User: An arginine in a target loop, met by several nanobody side chains at once, marks this site on a CBS domain-containing protein from Bacillota.

Target: MPPVRKVLDLTLPLEACPAVRAEDTLQEAVAVLRAGTGRGQTALLVVDEAGQPVGILTLELVLHAFEPDFVETSTWKLPVFWSTFFDDKCREQVRRKVRDVMQPLETVAALEARDPLPKALHAMASSGLPLLPVVRDGRVIGVLRINELIEAIGKAIG

Starting nanobody: QVQLAETGGGLVQPGGARTLSCAASESVFSIDIMGWYRQAPGKPRELVAEISGIDKIYYGDSLKGRFTISRDNAANTVNLQMNNLAPEDTALYYCNAVREVDYQNVDYWGQGTQVTVSS

Structure prediction before any mutation:
Amino acid sequence: MPPVRKVLDLTLPLEACPAVRAEDTLQEAVAVLRAGTGRGQTALLVVDEAGQPVGILTLELVLHAFEPDFVETSTWKLPVFWSTFFDDKCREQVRRKVRDVMQPLETVAALEARDPLPKALHAMASSGLPLLPVVRDGRVIGVLRINELIEAIGKAIG
Amino acid sequence: QVQLAETGGGLVQPGGARTLSCAASESVFSIDIMGWYRQAPGKPRELVAEISGIDKIYYGDSLKGRFTISRDNAANTVNLQMNNLAPEDTALYYCNAVREVDYQNVDYWGQGTQVTVSS
Repeated sequence: MPPVRKVLDLTLPLEACPAVRAEDTLQEAVAVLRAGTGRGQTALLVVDEAGQPVGILTLELVLHAFEPDFVETSTWKLPVFWSTFFDDKCREQVRRKVRDVMQPLETVAALEARDPLPKALHAMASSGLPLLPVVRDGRVIGVLRINELIEAIGKAIG
Repeated sequence: QVQLAETGGGLVQPGGARTLSCAASESVFSIDIMGWYRQAPGKPRELVAEISGIDKIYYGDSLKGRFTISRDNAANTVNLQMNNLAPEDTALYYCNAVREVDYQNVDYWGQGTQVTVSS
């Protein structure tokens, strides 16, 4: 078998990538994320009404949306019922739009399909994102996920 | 240096089919990506299709599913099957190979083969 050498070799095509719409709610996005956790999916591609990629929604971004606001100024000493507070926060946040929580794609360094794997490793490590968009000929053609990159590294060292 | 030789061009009737072949001077396993580009008179060169050493394929937008790229390891070639040809497909078709040298992509090009679709 020839070795994996280029980003294209590890690219998951758009039609195979789990996605949500920018106008979906966080409730809808969480449902998609939960359905994919057994398959190692930790992020979603966000698409517009035309199906074009516009952002990335990670588990970390979703969790930050539910983080209590006042924790930064308190040491958890406020006289609140924490279960009630969490329920109220969840009700508040589930109606937010994905577009308001996502990382916009224009802020994400994309990989070129022809990029060598070491460049992809550097970009993945530098971004801290579990997936990056892959472009060819000016268009997003898919994503590179951290899982496929780690598998390729494992085969190279093995 | 990778040398590329295209064959299979010529005159084709509208609606016809043709297969282009690109032979490489080195094993296709030592080449990271091979592909086909075309350039019509007065237009920029455009990507038609490319295939990696592990058969990952990308097609350019203008093909409407009429073209298929494949690799023939026994012949050491990359082939482009073109179906339902139209006058708009008239162009000089170039084979391309990409190899990493000193952590940079290096492109190699063939001389091109002319495909002409006439009425």

How do they meet?

Model: That arginine, R114, belongs to a basic patch with the target's R5, K6, R136 and R139, beside its acidic D9. The nanobody answers with all three CDRs and some framework, numbered sequentially along the chain. All structures and outcomes here are computed, and none has been measured.

User: Is the nanobody mutant S52D/G53Y/I54V enhancing, neutral or detrimental?

Model: Strongly detrimental, by prediction. In the parent sequence, CDR2's S52 hydrogen-bonds to target D9, G53 grazes target P2, and I54 rests against both. The mutant finds no reliable pose. An acid facing D9 may repel it, or tyrosine may crowd the chain's start, but the swaps aren't separated.

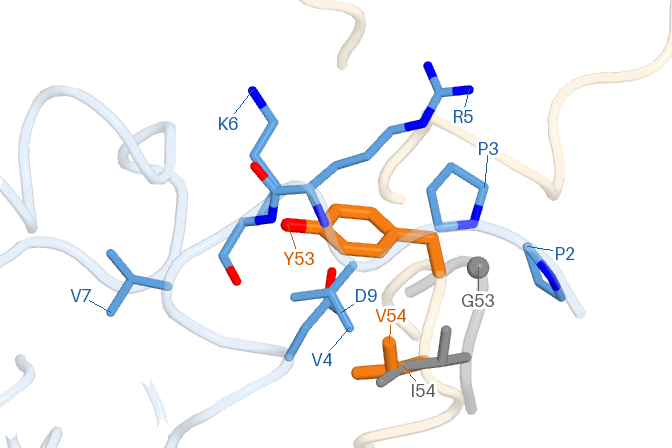
G53Y and I54V overlaid on the parent's pose near target P2 and D9, with old side chains gray, new ones orange and target residues blue. Throughout, dashed lines are the polar contacts of just the one model drawn; only those that persist from model to model count as bonds in the text.

User: What does D107L do to binding?

Model: It weakens predicted binding. CDR3's D107 forms a salt bridge with target R114, which leucine cannot make, and the pose becomes uncertain. That charge pair probably helps anchor the loop.

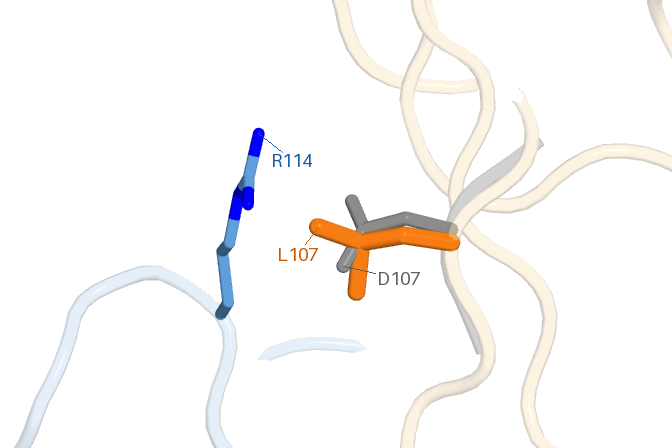
D107L beside target R114.

User: Is V98W/N105D a better binder than the parent sequence?

Model: No, it's predicted to be far poorer, with no dependable pose. In CDR3, V98 only brushes target R114, while N105 hydrogen-bonds to target K6 and the R114 backbone. Tryptophan may be too large, or aspartate may fail because it cannot donate a hydrogen bond.

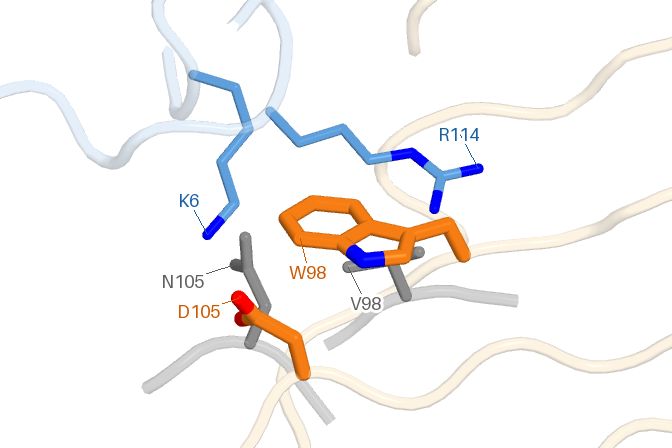
V98W and N105D near target K6 and R114.

User: Your verdict on E50D: tighter, looser or the same?

Model: Tighter, as modelled, so it becomes the parent sequence. CDR2's E50 bridges target R114 and R136; the shorter aspartate pairs only with R136, while framework L47 gains contact with target D137. These contacts don't clearly explain the improvement.

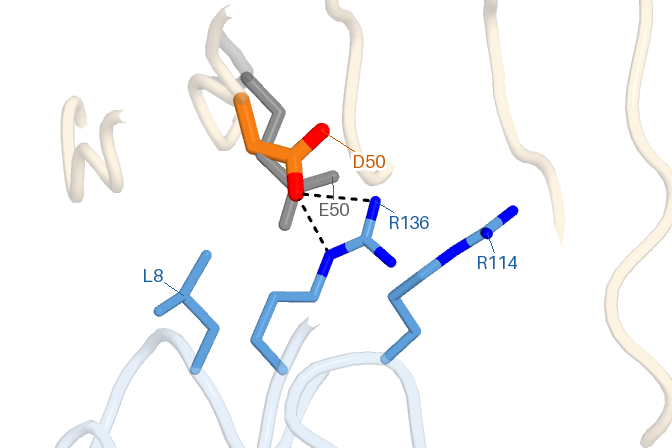
E50D near target L8, R114 and R136.

User: How would you classify S30N/V98L?

Model: Enhancing, in the prediction, and both swaps carry forward. CDR1's S30 skims target R5, and N30 makes no lasting contact. The longer L98 lies against target R114, which valine hardly reaches. Covering the arginine's hydrocarbon stem plausibly helps, though neither swap is tested alone.

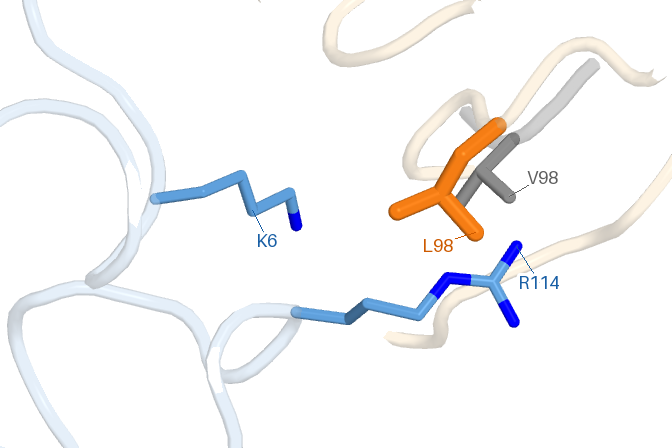
V98L near target K6 and R114.

User: What happens to binding with D32Y/L98I?

Model: It is predicted to weaken sharply, with no settled pose. CDR1's D32 forms salt bridges with target R5 and K6, which tyrosine cannot replace. Isoleucine branches nearer the backbone and may also fit target R114 less well than L98.

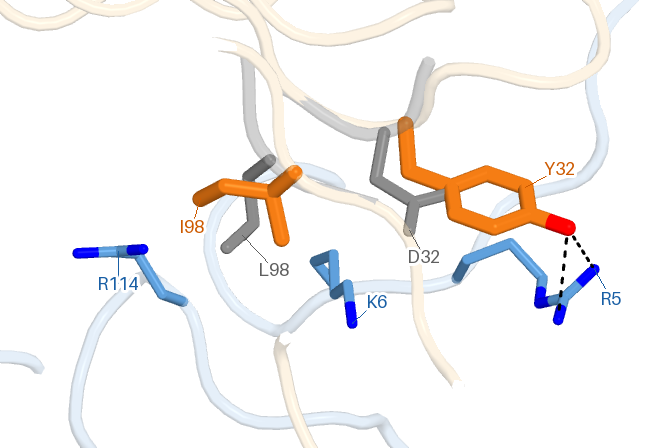
D32Y and L98I near target R5, K6 and R114.

User: Does S52G/I54R/Y58V bind better than the parent sequence?

Model: Yes, it's the better predicted binder and the new parent sequence. G52 gives up serine's hydrogen bond to target D9, but the backbones of G53 and R54 now bond to that residue. V58 keeps tyrosine's contacts with target R136 and I141, and Y59's backbone gains a bond to target R139. Although D32 loses its bridge to target K6, the swaps together seem to let CDR2 settle closer.

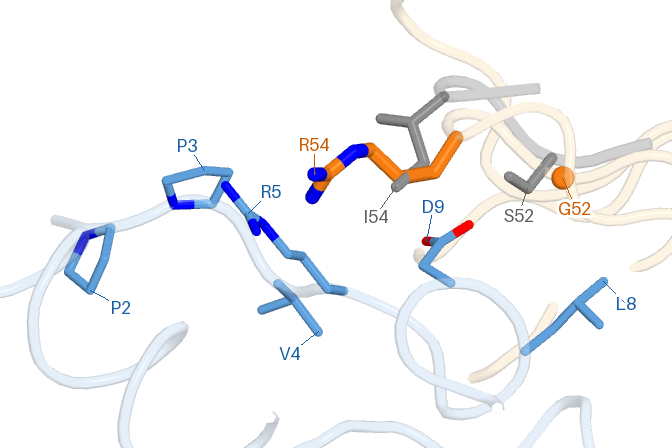
I54R and S52G near target P2, L8 and D9.

User: Tighter, looser or the same for K56R/E100A/D107N?

Model: Much looser, by computation, and without a trustworthy pose. The parent's K56 lies along target L8 and D9 and bonds to the T11 backbone. Its E100 and D107 pair with target K6 and R114. Neutralizing both acids is a likelier cause than the conservative K56R, though that is inference.

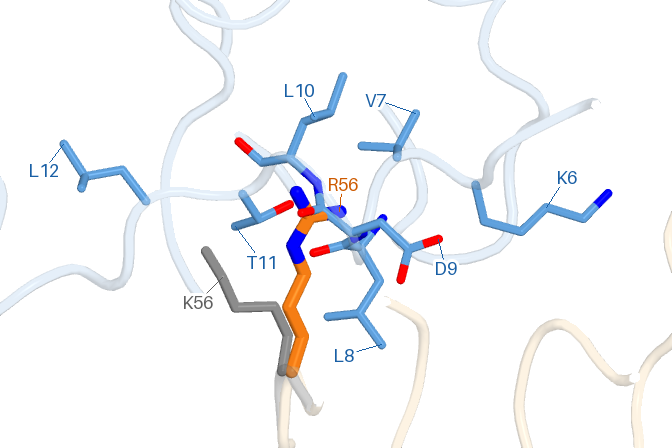
K56R overlaid on the parent's pose near target L8, D9 and T11.

User: Is V58W enhancing, neutral or detrimental?

Model: The prediction is severely detrimental. V58 touches target R136 and I141; tryptophan keeps only I141. L47 also leaves target D137, and R54 loses its hold on target D9. Since tyrosine is accommodated in earlier designs, the larger double ring may be what displaces CDR2.

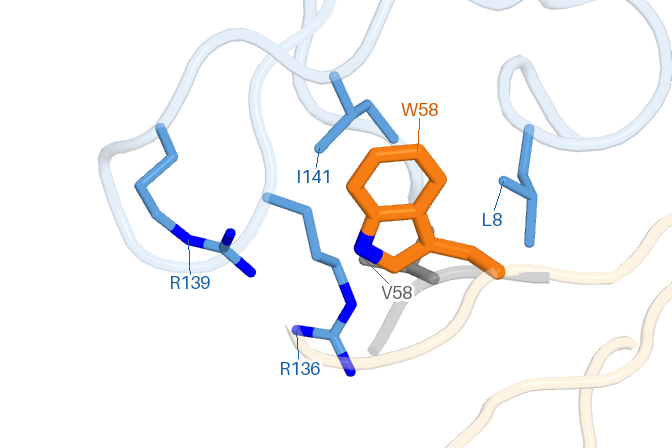
V58W among target L8, R136, R139 and I141.

User: What does D50E/G53S/E100D do?

Model: It strengthens modelled binding and becomes the parent sequence. E50 returns, keeping the bridge to target R136 and lying against it. S53 adds a side-chain hydrogen bond to target D9. D100 retains the bridge to target K6 and nestles against R5 and K6. D32 slips off K6, but L98 reaches it, and Y103 meets target P116 and P118. The gain belongs to the set, so glutamate isn't shown to beat aspartate at 50.

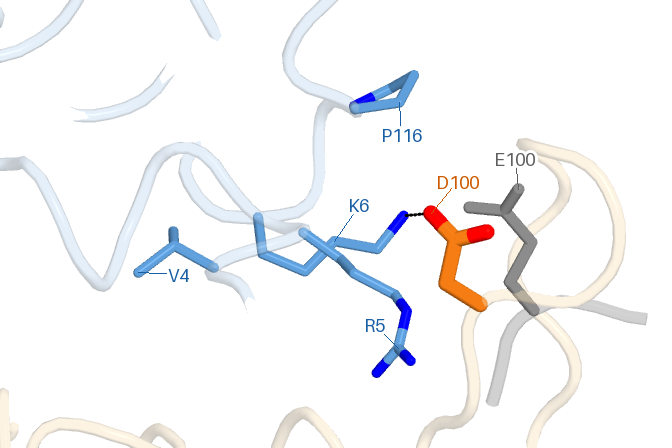
E100D near target R5, K6 and P116.

User: Is D32N/D100S an improvement on that?

Model: No, its predicted binding is far poorer, and its placement is unresolved. The parent's D32 pairs with target R5, and its D100 with target K6. Both replacements are polar but neutral, suggesting that this patch needs negative charge.

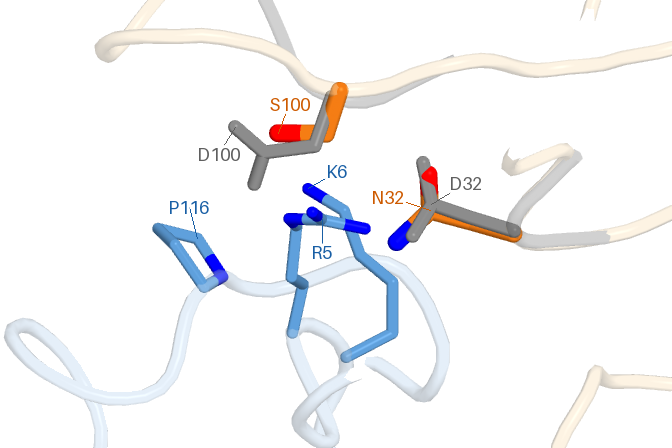
D32N and D100S overlaid on the parent's pose near target R5 and K6.

User: And the verdict on E50Q/K56H/L98Y?

Model: Far looser, as computed, with no convincing pose. Glutamine cannot keep E50's salt bridge to target R136, histidine may miss K56's bond to the target T11 backbone, and tyrosine adds bulk where L98 meets target K6 and R114. Any of them could contribute.

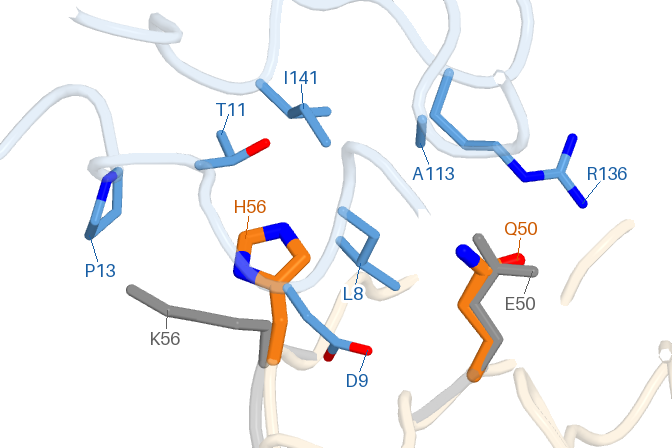
K56H and E50Q overlaid on the parent's pose near target D9, T11 and R136.

User: Which class does F29N/K56L/Y59E fall into?

Model: Neutral, by prediction, so the parent sequence stays. F29 covers target M1 and P2, whereas asparagine just grazes P2. L56 loses lysine's hydrogen bond and its contact with target D9 but rests on target L8 and T11. E59 keeps the bond to target R139, which comes from the backbone. These positions appear tolerant, unless gains and losses cancel.

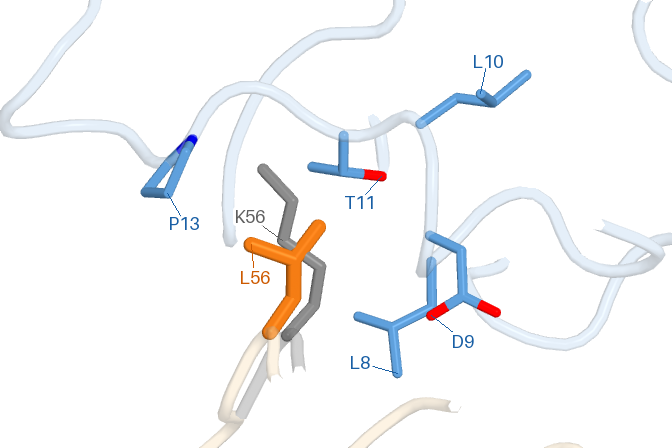
K56L near target L8, D9 and T11.

User: How does D32E/S53R/Y103F affect binding?

Model: It weakens it in the model. E32 touches target R5 and K6 but lacks aspartate's salt bridge. R53 trades serine's side-chain bond to target D9 for contact with target P2 and a bond to the P3 backbone. F103 still meets target P116 and P118, so the lost polar pairings are the likelier cause.

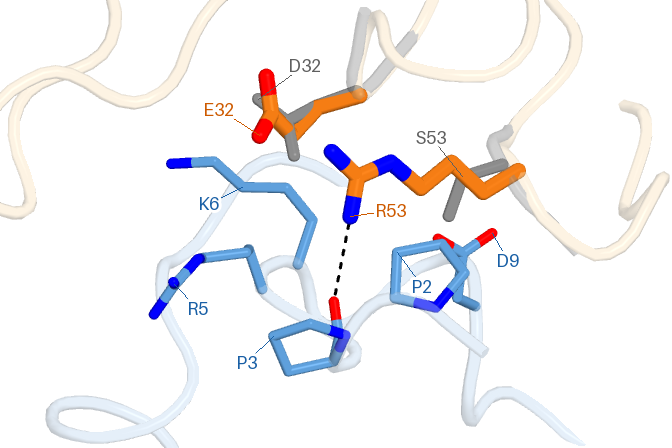
S53R and D32E near target P2, P3, R5, K6 and D9.

User: Is I33L/L98F/Y103F better than the parent sequence?

Model: No, it's expected to bind much more poorly. L33 adds target R114 to isoleucine's contacts with K6 and L8, and F98 keeps leucine's partners, but F103 leaves the target's prolines. R54 loses its backbone bond to target D9, while E50 and D100 lose packing. D32 regains target K6 and F29 bonds to target R5, so the interface seems to shift, perhaps through crowding around R114.

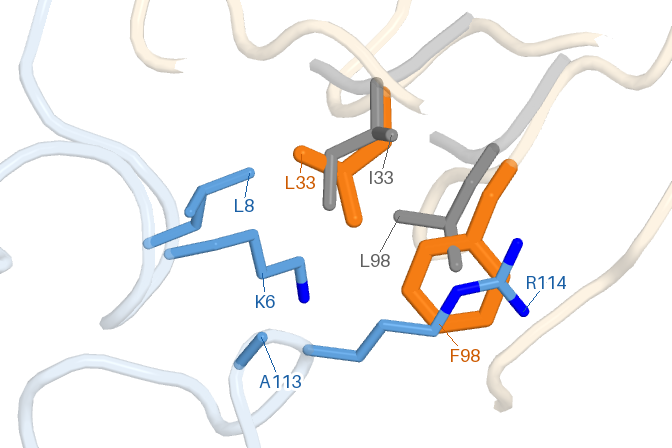
I33L and L98F near target K6, L8 and R114.

User: Which design is best overall, and what does this target want?

Model: The best is the parent sequence carrying S30N/S52G/G53S/I54R/Y58V/V98L/E100D, with a confidently modelled interface and far better predicted binding than the start.

Final nanobody: QVQLAETGGGLVQPGGARTLSCAASESVFNIDIMGWYRQAPGKPRELVAEIGSRDKIVYGDSLKGRFTISRDNAANTVNLQMNNLAPEDTALYYCNALRDVDYQNVDYWGQGTQVTVSS

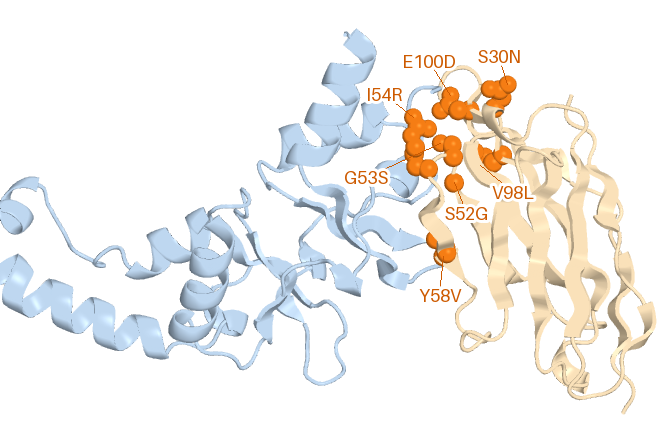
The final complex, with the target pale blue, the nanobody pale orange and side chains that differ from the start as orange spheres.

The predictions favor acids facing the target's basic patch: D32 for R5, D100 for K6, D107 for R114, and either acid at 50 for R136. They favor a CDR2 with G52, S53 and R54 that hydrogen-bonds to target D9, and N105 bonding to target K6 and the R114 backbone. Modest hydrophobic side chains suit the rest: I33 against target K6 and L8, V58 against R136 and I141, and L98 against K6 and R114. Positions 29, 56 and 59 look more forgiving.

They disfavor neutralizing those acids, tryptophan at 58 and aromatics at 98. Of these warnings, only D107L and V58W rest on single swaps; the others are inferred from combinations.